Client: The target is a SigE family RNA polymerase sigma factor from an Actinomycetota bacterium, possibly just one domain of it.

Target sequence: MWTSAGAAEVELADFEAFYLRSGRSMLVLAFSLTGSWSAAEDLVQEAFVAAHRRWDVVGRYDDPAGWVRRVITNAAVSRWRRLSRELRVRERLASRAAIPPSEADAVDARFWAAVQDLPRQQRVVTVLHYVEDLSVDSIASIVGCTSGTVKTQLFRARRTLAVRLGAPFEEQSDG

Starting minibinder: DVLRILERQLDDALADYFRARRRAEDGGEDAEAEAREARELLRARGEIYFSALGEWIYHNVLR

The predicted pose of the binder on its target:
Amino acid sequence: MWTSAGAAEVELADFEAFYLRSGRSMLVLAFSLTGSWSAAEDLVQEAFVAAHRRWDVVGRYDDPAGWVRRVITNAAVSRWRRLSRELRVRERLASRAAIPPSEADAVDARFWAAVQDLPRQQRVVTVLHYVEDLSVDSIASIVGCTSGTVKTQLFRARRTLAVRLGAPFEEQSDG
Amino acid sequence: DVLRILERQLDDALADYFRARRRAEDGGEDAEAEAREARELLRARGEIYFSALGEWIYHNVLR
């Protein structure tokens, strides 16, 4: 007779339903922040394992997805710091390992490369805003800063992305 | 249209991977192979979706 697994299933929220409902957005967030599907899958798996382990608490939040986003964002920032010290690895692996022939000027490839080149704070707010379609106030809550700071970082990121995406230089901003 | 189709395909791959991983945690040789296969499909679906999403954001949100 089973009973030890039966801390009578708390009916706060079904974890599987939560995973199925939010998994794609978390994977997109993690990939947007890391630029690597392998890293993104690991980050998402680790974040959902952490949420599952604490589901009796996390499932009761008004926004369990926000909690998971914070875990992913923090982990991606930590990984980014380490990876940015690998100054020459990107050239060697990209040229040898598995670059399929593709359009190097494709807009989607240039977009994601430009996002990866943003400073860490700008990348995070940009991904949360443009990729996840979150409001400035929600982003501020996730990142732990003011809405004004988020707006400033988004402005800087947008300017940098405009330059990097091959648009002609817009010098009249001045302004 | 196309982006929504790709979203659905990615969602299905995520569900398959989630279930395969849970079965692999319970053990079994076939479950490990299924989890690896589901992960490869998830990767392929993600790459296609992410490419389409980046193009959509560039044209519809940034410019």

Consultant: The structures and binding effects here all come from prediction, so they are presumably reasonable guesses, but none is a measurement.

Client: What do L10→D and D11→Q do in the binder's first helix?

Consultant: They are predicted to impair binding severely. Both original residues lie against target R24, with D11 forming a salt bridge, and the mutant has no reliable placement. Losing a nonpolar contact and a charge pairing together may be responsible.

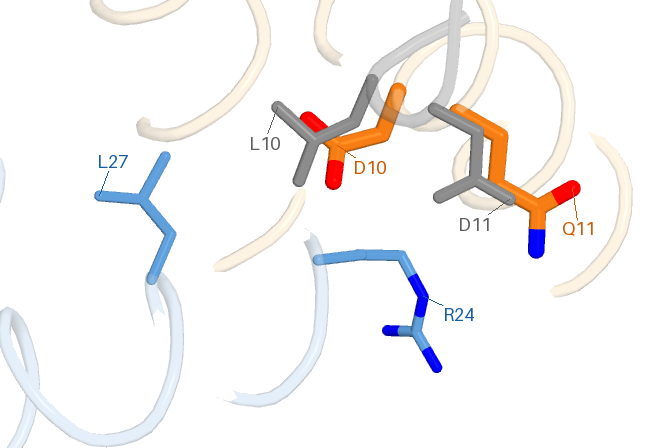
L10→D and D11→Q near target R24 and L27, with old side chains gray, new ones orange and target residues blue. Here and below, any dashes link polar atoms that lie close in one sampled model; only those that persist from model to model count as bonds in the text.

Client: And V61→K, near the end of the second helix?

Consultant: That is expected to enhance affinity, and it becomes the running best. Valine touches target Y130; lysine keeps that contact and adds a salt bridge to target D133. Its long stem probably suits the ring while its charged tip reaches the acid.

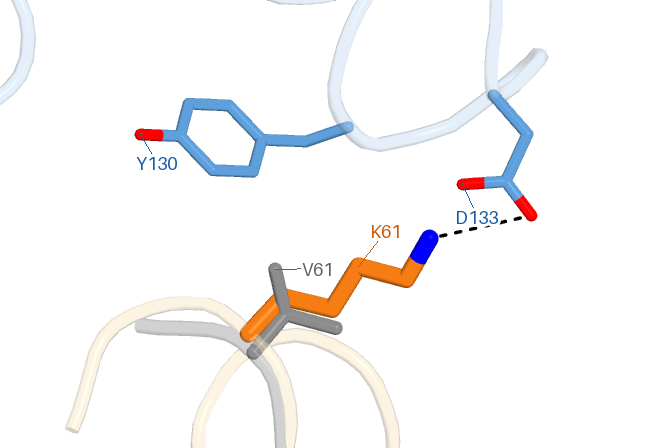
V61→K with target Y130 and D133.

Client: Next come R43→K and Y58→W, in the same helix.

Consultant: The calculation favors the pair, and both carry forward. K43 stays against target W37, as arginine does. At 58, tyrosine meets target V107 and L165, while tryptophan meets F111, L161, L165 and A167. The larger ring plausibly fills this nonpolar patch better, though the round doesn't separate the mutations.

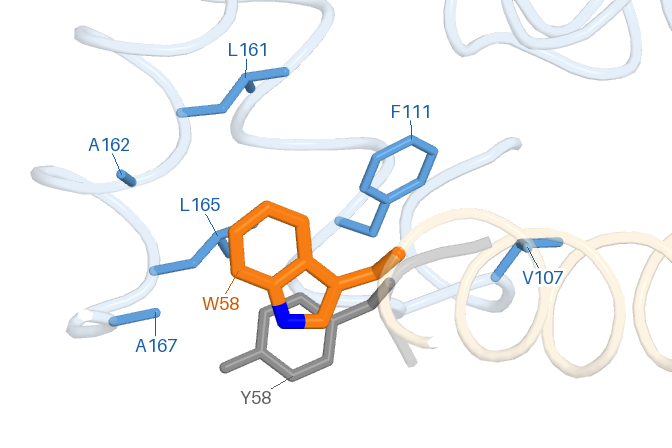
Y58→W with target V107, F111, L161, L165 and A167.

Client: What about Y17→I with I57→Y?

Consultant: They are predicted to be damaging. Binder position 17 only grazes the target either way. Y57 adds target W112 to isoleucine's contacts with F111 and V131, but neighboring binder W58 loses target F111 and L161, which may reflect crowding.

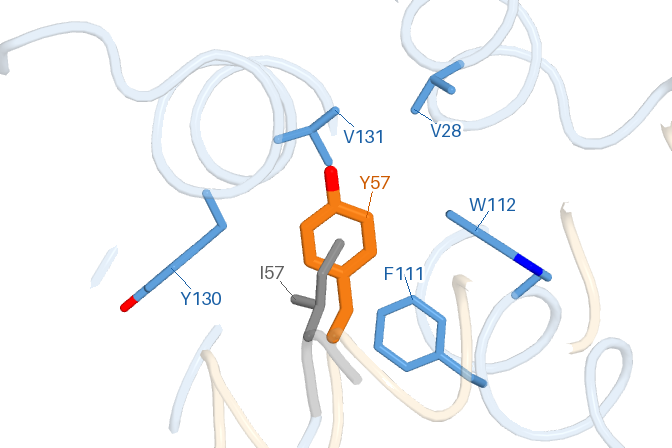
I57→Y with target F111, W112 and V131.

Client: How do E7→D and L10→P fare in the first helix?

Consultant: The calculation strongly disfavors them. In the running best, both positions contact target R24, E7 through a salt bridge; the mutant cannot be placed with confidence. Proline may disrupt the helix, and aspartate has less reach than glutamate.

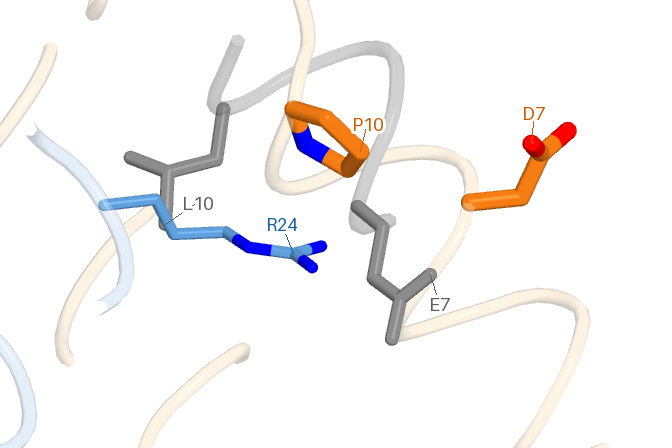
E7→D and L10→P with target R24.

Client: Then F18→L and F50→Y, one in each helix?

Consultant: Expected affinity drops sharply. Binder F18 covers target F15, E16 and Y19, whereas leucine touches Y19 and L20. At 50, tyrosine keeps the backbone hydrogen bond to target W112 but loses L27 and W37 while gaining S32 and side-chain contact with W112. A smaller side chain at 18 or a hydroxyl in the nonpolar site at 50 could each hurt.

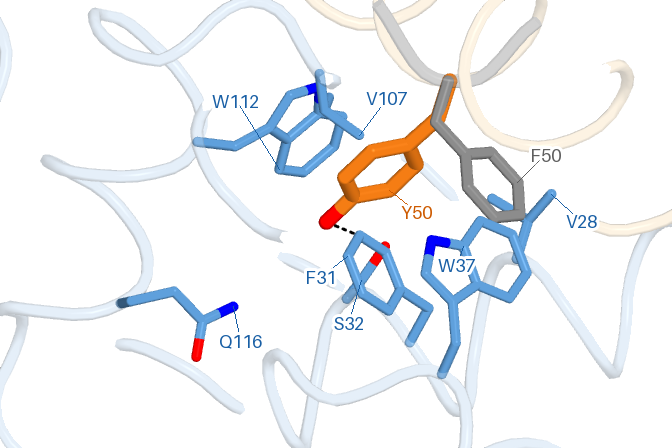
F50→Y with target V28, F31, S32, W37 and W112.

Client: What happens with E7→K and D11→E?

Consultant: Binding is predicted to be greatly impaired. The original acids both pair with target R24, and the mutant yields no trustworthy complex. Lysine likely repels that arginine, although the longer acid at 11 may contribute too.

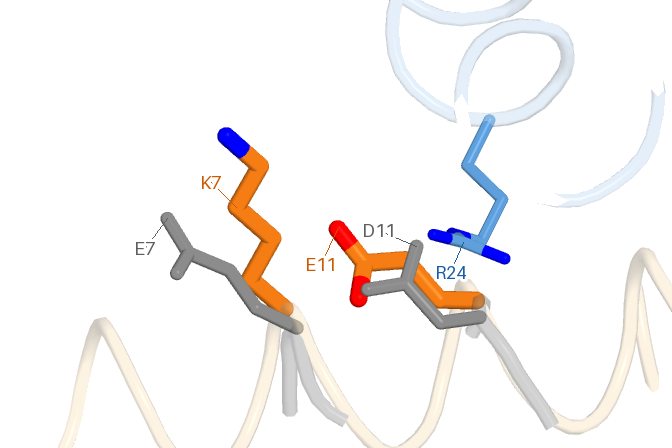
E7→K and D11→E with target R24.

Client: And L10→A alone?

Consultant: It is predicted to be tolerated, with no clear gain, so L10 stays. Alanine still touches target R24, and binder Y49 gains a hydrogen bond to that arginine. Leucine's full bulk seems unnecessary here.

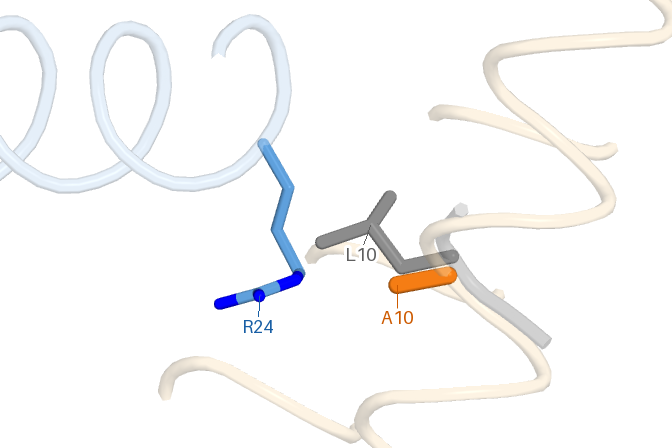
L10→A with target R24.

Client: What about E34→A and W58→Y in the second helix?

Consultant: These are expected to reduce affinity. Position 34 has no steady target contact with either residue. Restoring tyrosine at 58 regains target V107 but gives up F111 and L161, which supports tryptophan as the better fit without fully isolating it.

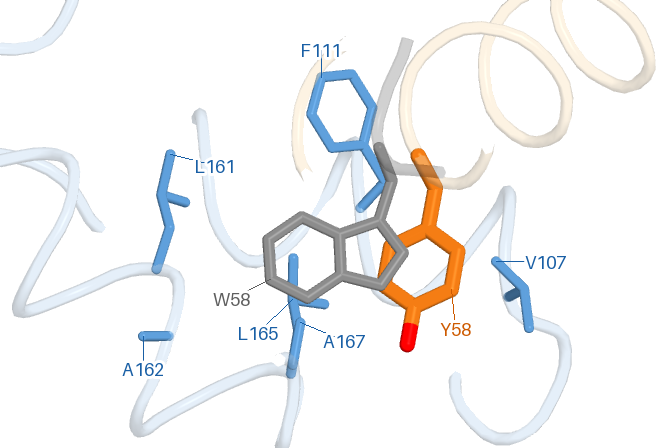
W58→Y with target V107, F111, L161 and L165.

Client: Now E7→D with R19→A, both in the first helix.

Consultant: The combination is predicted to be highly damaging. D7 retains the salt bridge to target R24, but A19 loses arginine's bridge to target E16. That loss is a plausible cause, though the shorter acid may also matter, and binder L14 slips off target L27.

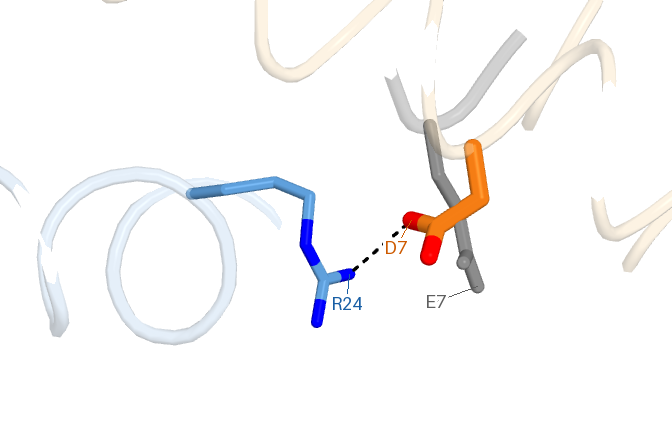
E7→D with target R24.

Client: How does S51→N do, midway along the second helix?

Consultant: Predicted binding is essentially unchanged, and S51 remains. In the running best, serine only brushes target V107 and W112. Asparagine rests against target D108, a contact that apparently adds little.

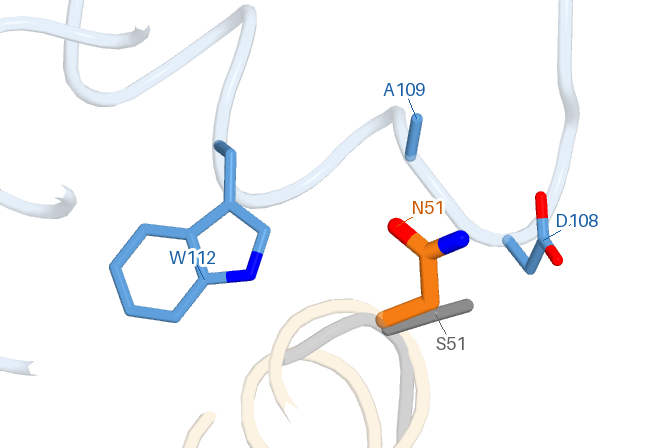
S51→N with target D108, A109 and W112.

Client: And D11→K with Y49→W?

Consultant: They are heavily disfavored by the calculation. Binder D11 and Y49 both contact target R24, and the mutant has no dependable binding position. Lysine replaces attraction with likely repulsion, while tryptophan may crowd the same spot.

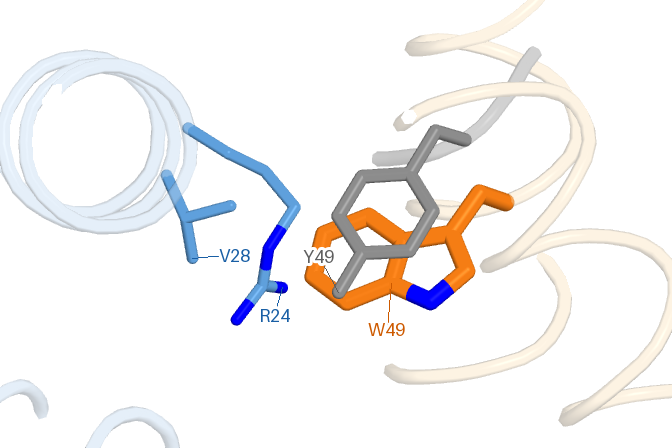
Y49→W with target R24 and V28.

Client: What of F18→G together with R63→F at the binder's tail?

Consultant: The pair is predicted to impair binding. F63 makes fuller contact with target A167 than arginine does. Glycine, however, abandons the ring's contacts with target F15 and E16 and scarcely reaches Y19. It may also loosen the helix, and the bridge from binder R19 to target E16 disappears.

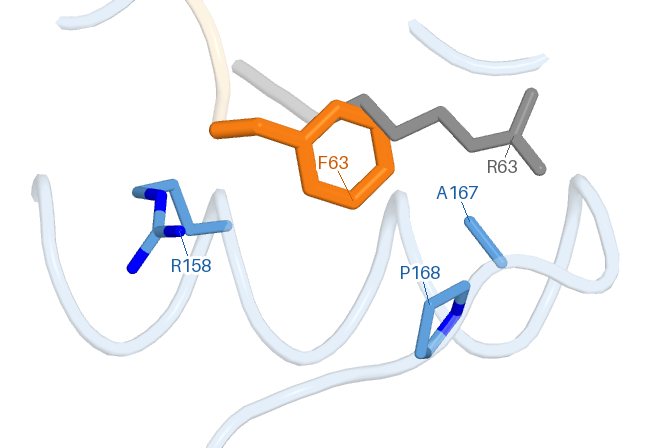
R63→F with target R158, A167 and P168.

Client: Next are L42→F and G46→V, a helical turn apart.

Consultant: Affinity is expected to fall. Originally L42 touches target W37 and G46 only skims it; both replacements contact W37 and L27. Meanwhile binder L14 loses target R24 and L27, so the added bulk may displace the first helix.

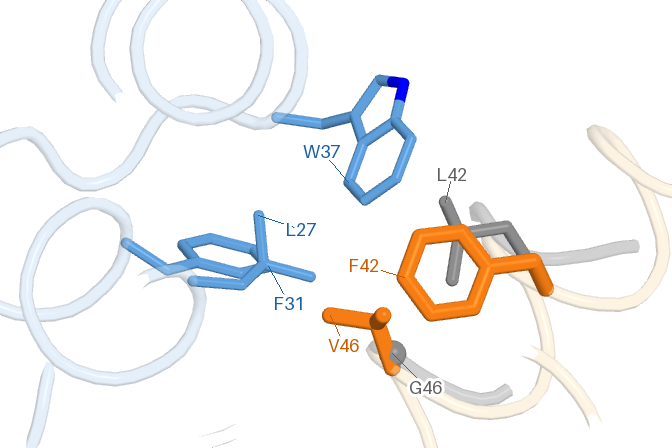
L42→F and G46→V with target L27, F31 and W37.

Client: What about A15→S and G54→N, one per helix?

Consultant: The predicted damage is large. Position 15 stays at the fringe of target L20. N54 presses against target F111 and W112, which glycine hardly reaches, while binder W58 loses target L161 and binder K61 loses its hydrogen bond to the target's Y130 backbone. A polar amide may fit poorly against those rings.

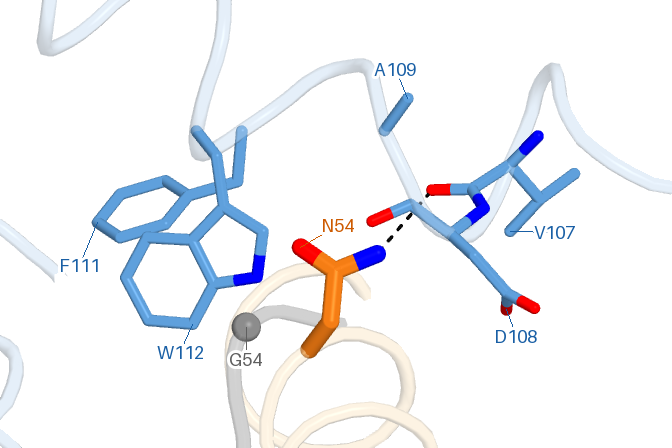
G54→N with target D108, F111 and W112.

Client: And R22→K in the first helix with E47→L in the second?

Consultant: Together they are predicted to be advantageous, and both join the running best. K22 preserves the salt bridge to target E16. L47 keeps glutamate's contact with target V107 and adds D105. Removing a negative charge beside this acidic loop may help, though neither mutation is tried alone.

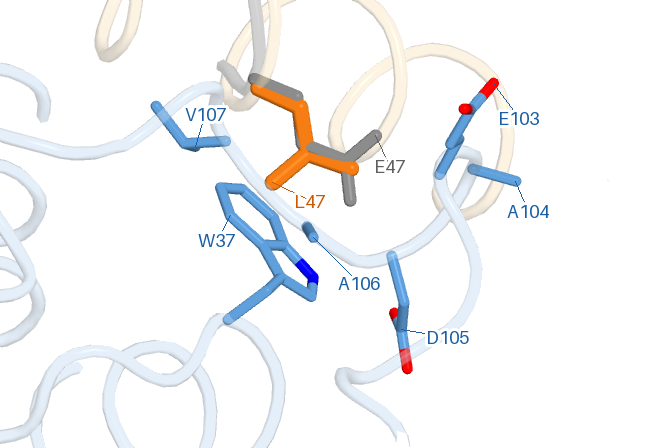
E47→L with target W37, E103, D105 and V107.

Client: What does L10→R do?

Consultant: It is expected to reduce affinity substantially. Leucine lies against target R24, but arginine makes only glancing contact with R24 and V28, and binder Y49 loses both. Since alanine is tolerated, charge repulsion or excess length seems likelier than simply missing leucine.

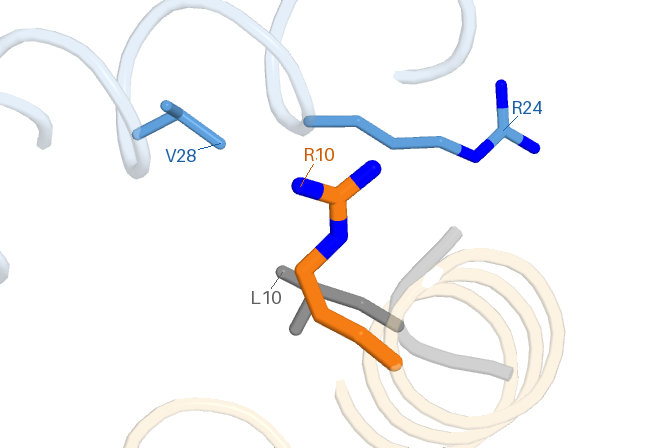
L10→R with target R24 and V28.

Client: How about G54→A and L62→I in the second helix?

Consultant: The calculation is about neutral, so neither is kept. A54 reaches target F111 and W112 more fully than glycine. I62 retains target F111 and Y130, trading leucine's side-chain contacts with R158 and L161 for a backbone hydrogen bond to R158. Gains and losses may cancel.

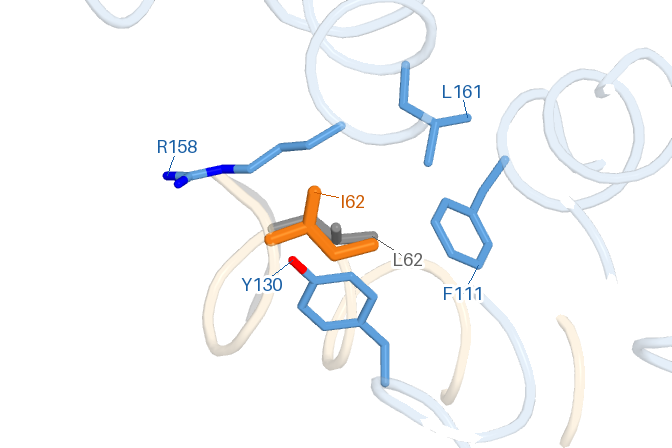
L62→I with target F111, Y130, R158 and L161.

Client: And G46→R with H59→F, in that same helix?

Consultant: They are disfavored by the calculation. Unlike glycine, R46 contacts target L27, leans fully on W37 and forms a salt bridge with E41. F59 just grazes target V107, where histidine has no steady contact. Binder L14 loses target G23 and L27, so bulk at 46 may again be intruding.

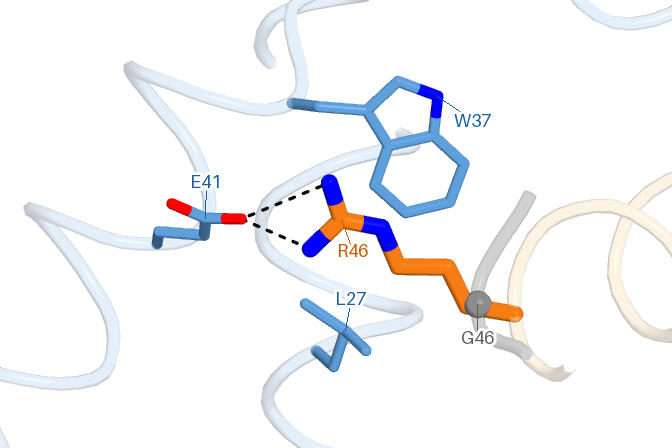
G46→R with target L27, W37 and E41.

Client: Which design comes out best overall?

Consultant: The one carrying R22→K, R43→K, E47→L, Y58→W and V61→K. It has a confidently modelled interface and is predicted to bind far better than the start.

Final sequence: DVLRILERQLDDALADYFRARKRAEDGGEDAEAEAREARELLKARGLIYFSALGEWIWHNKLR

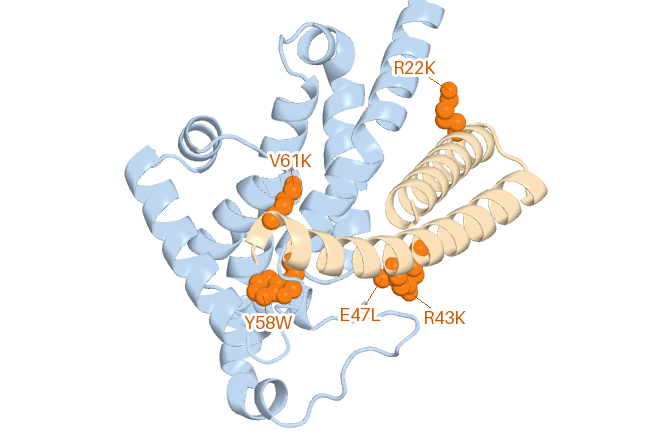
The final complex, with target pale blue, binder pale orange and side chains that differ from the start as orange spheres.

Client: So what does this target want from a binder?

Consultant: The predictions favor a nonpolar core bordered by complementary charges. Binder L14 and F18 cover the target stretch from F15 to L27, and F50 sits among target L27, V28, F31 and W37. Binder I57, W58 and L62 gather around target F111, with the large ring at 58 reaching L161 and L165.

Around that core, they favor binder acids at 7 and 11 for target R24, and basic residues at 19 and 22 for E16, at 39 for E41, at 43 for D105 and at 61 for D133. Leucine appears to suit binder position 47, and either leucine or alanine serves at 10.

They argue against positive charge near target R24, proline in the first helix, shrinking binder F18, tyrosine at 50 or 57, and bulky or polar residues at 46 and 54. Most of these lessons rest on paired mutations, so they are inferences; the clearest single-mutation predictions favor lysine at 61 and disfavor arginine at 10.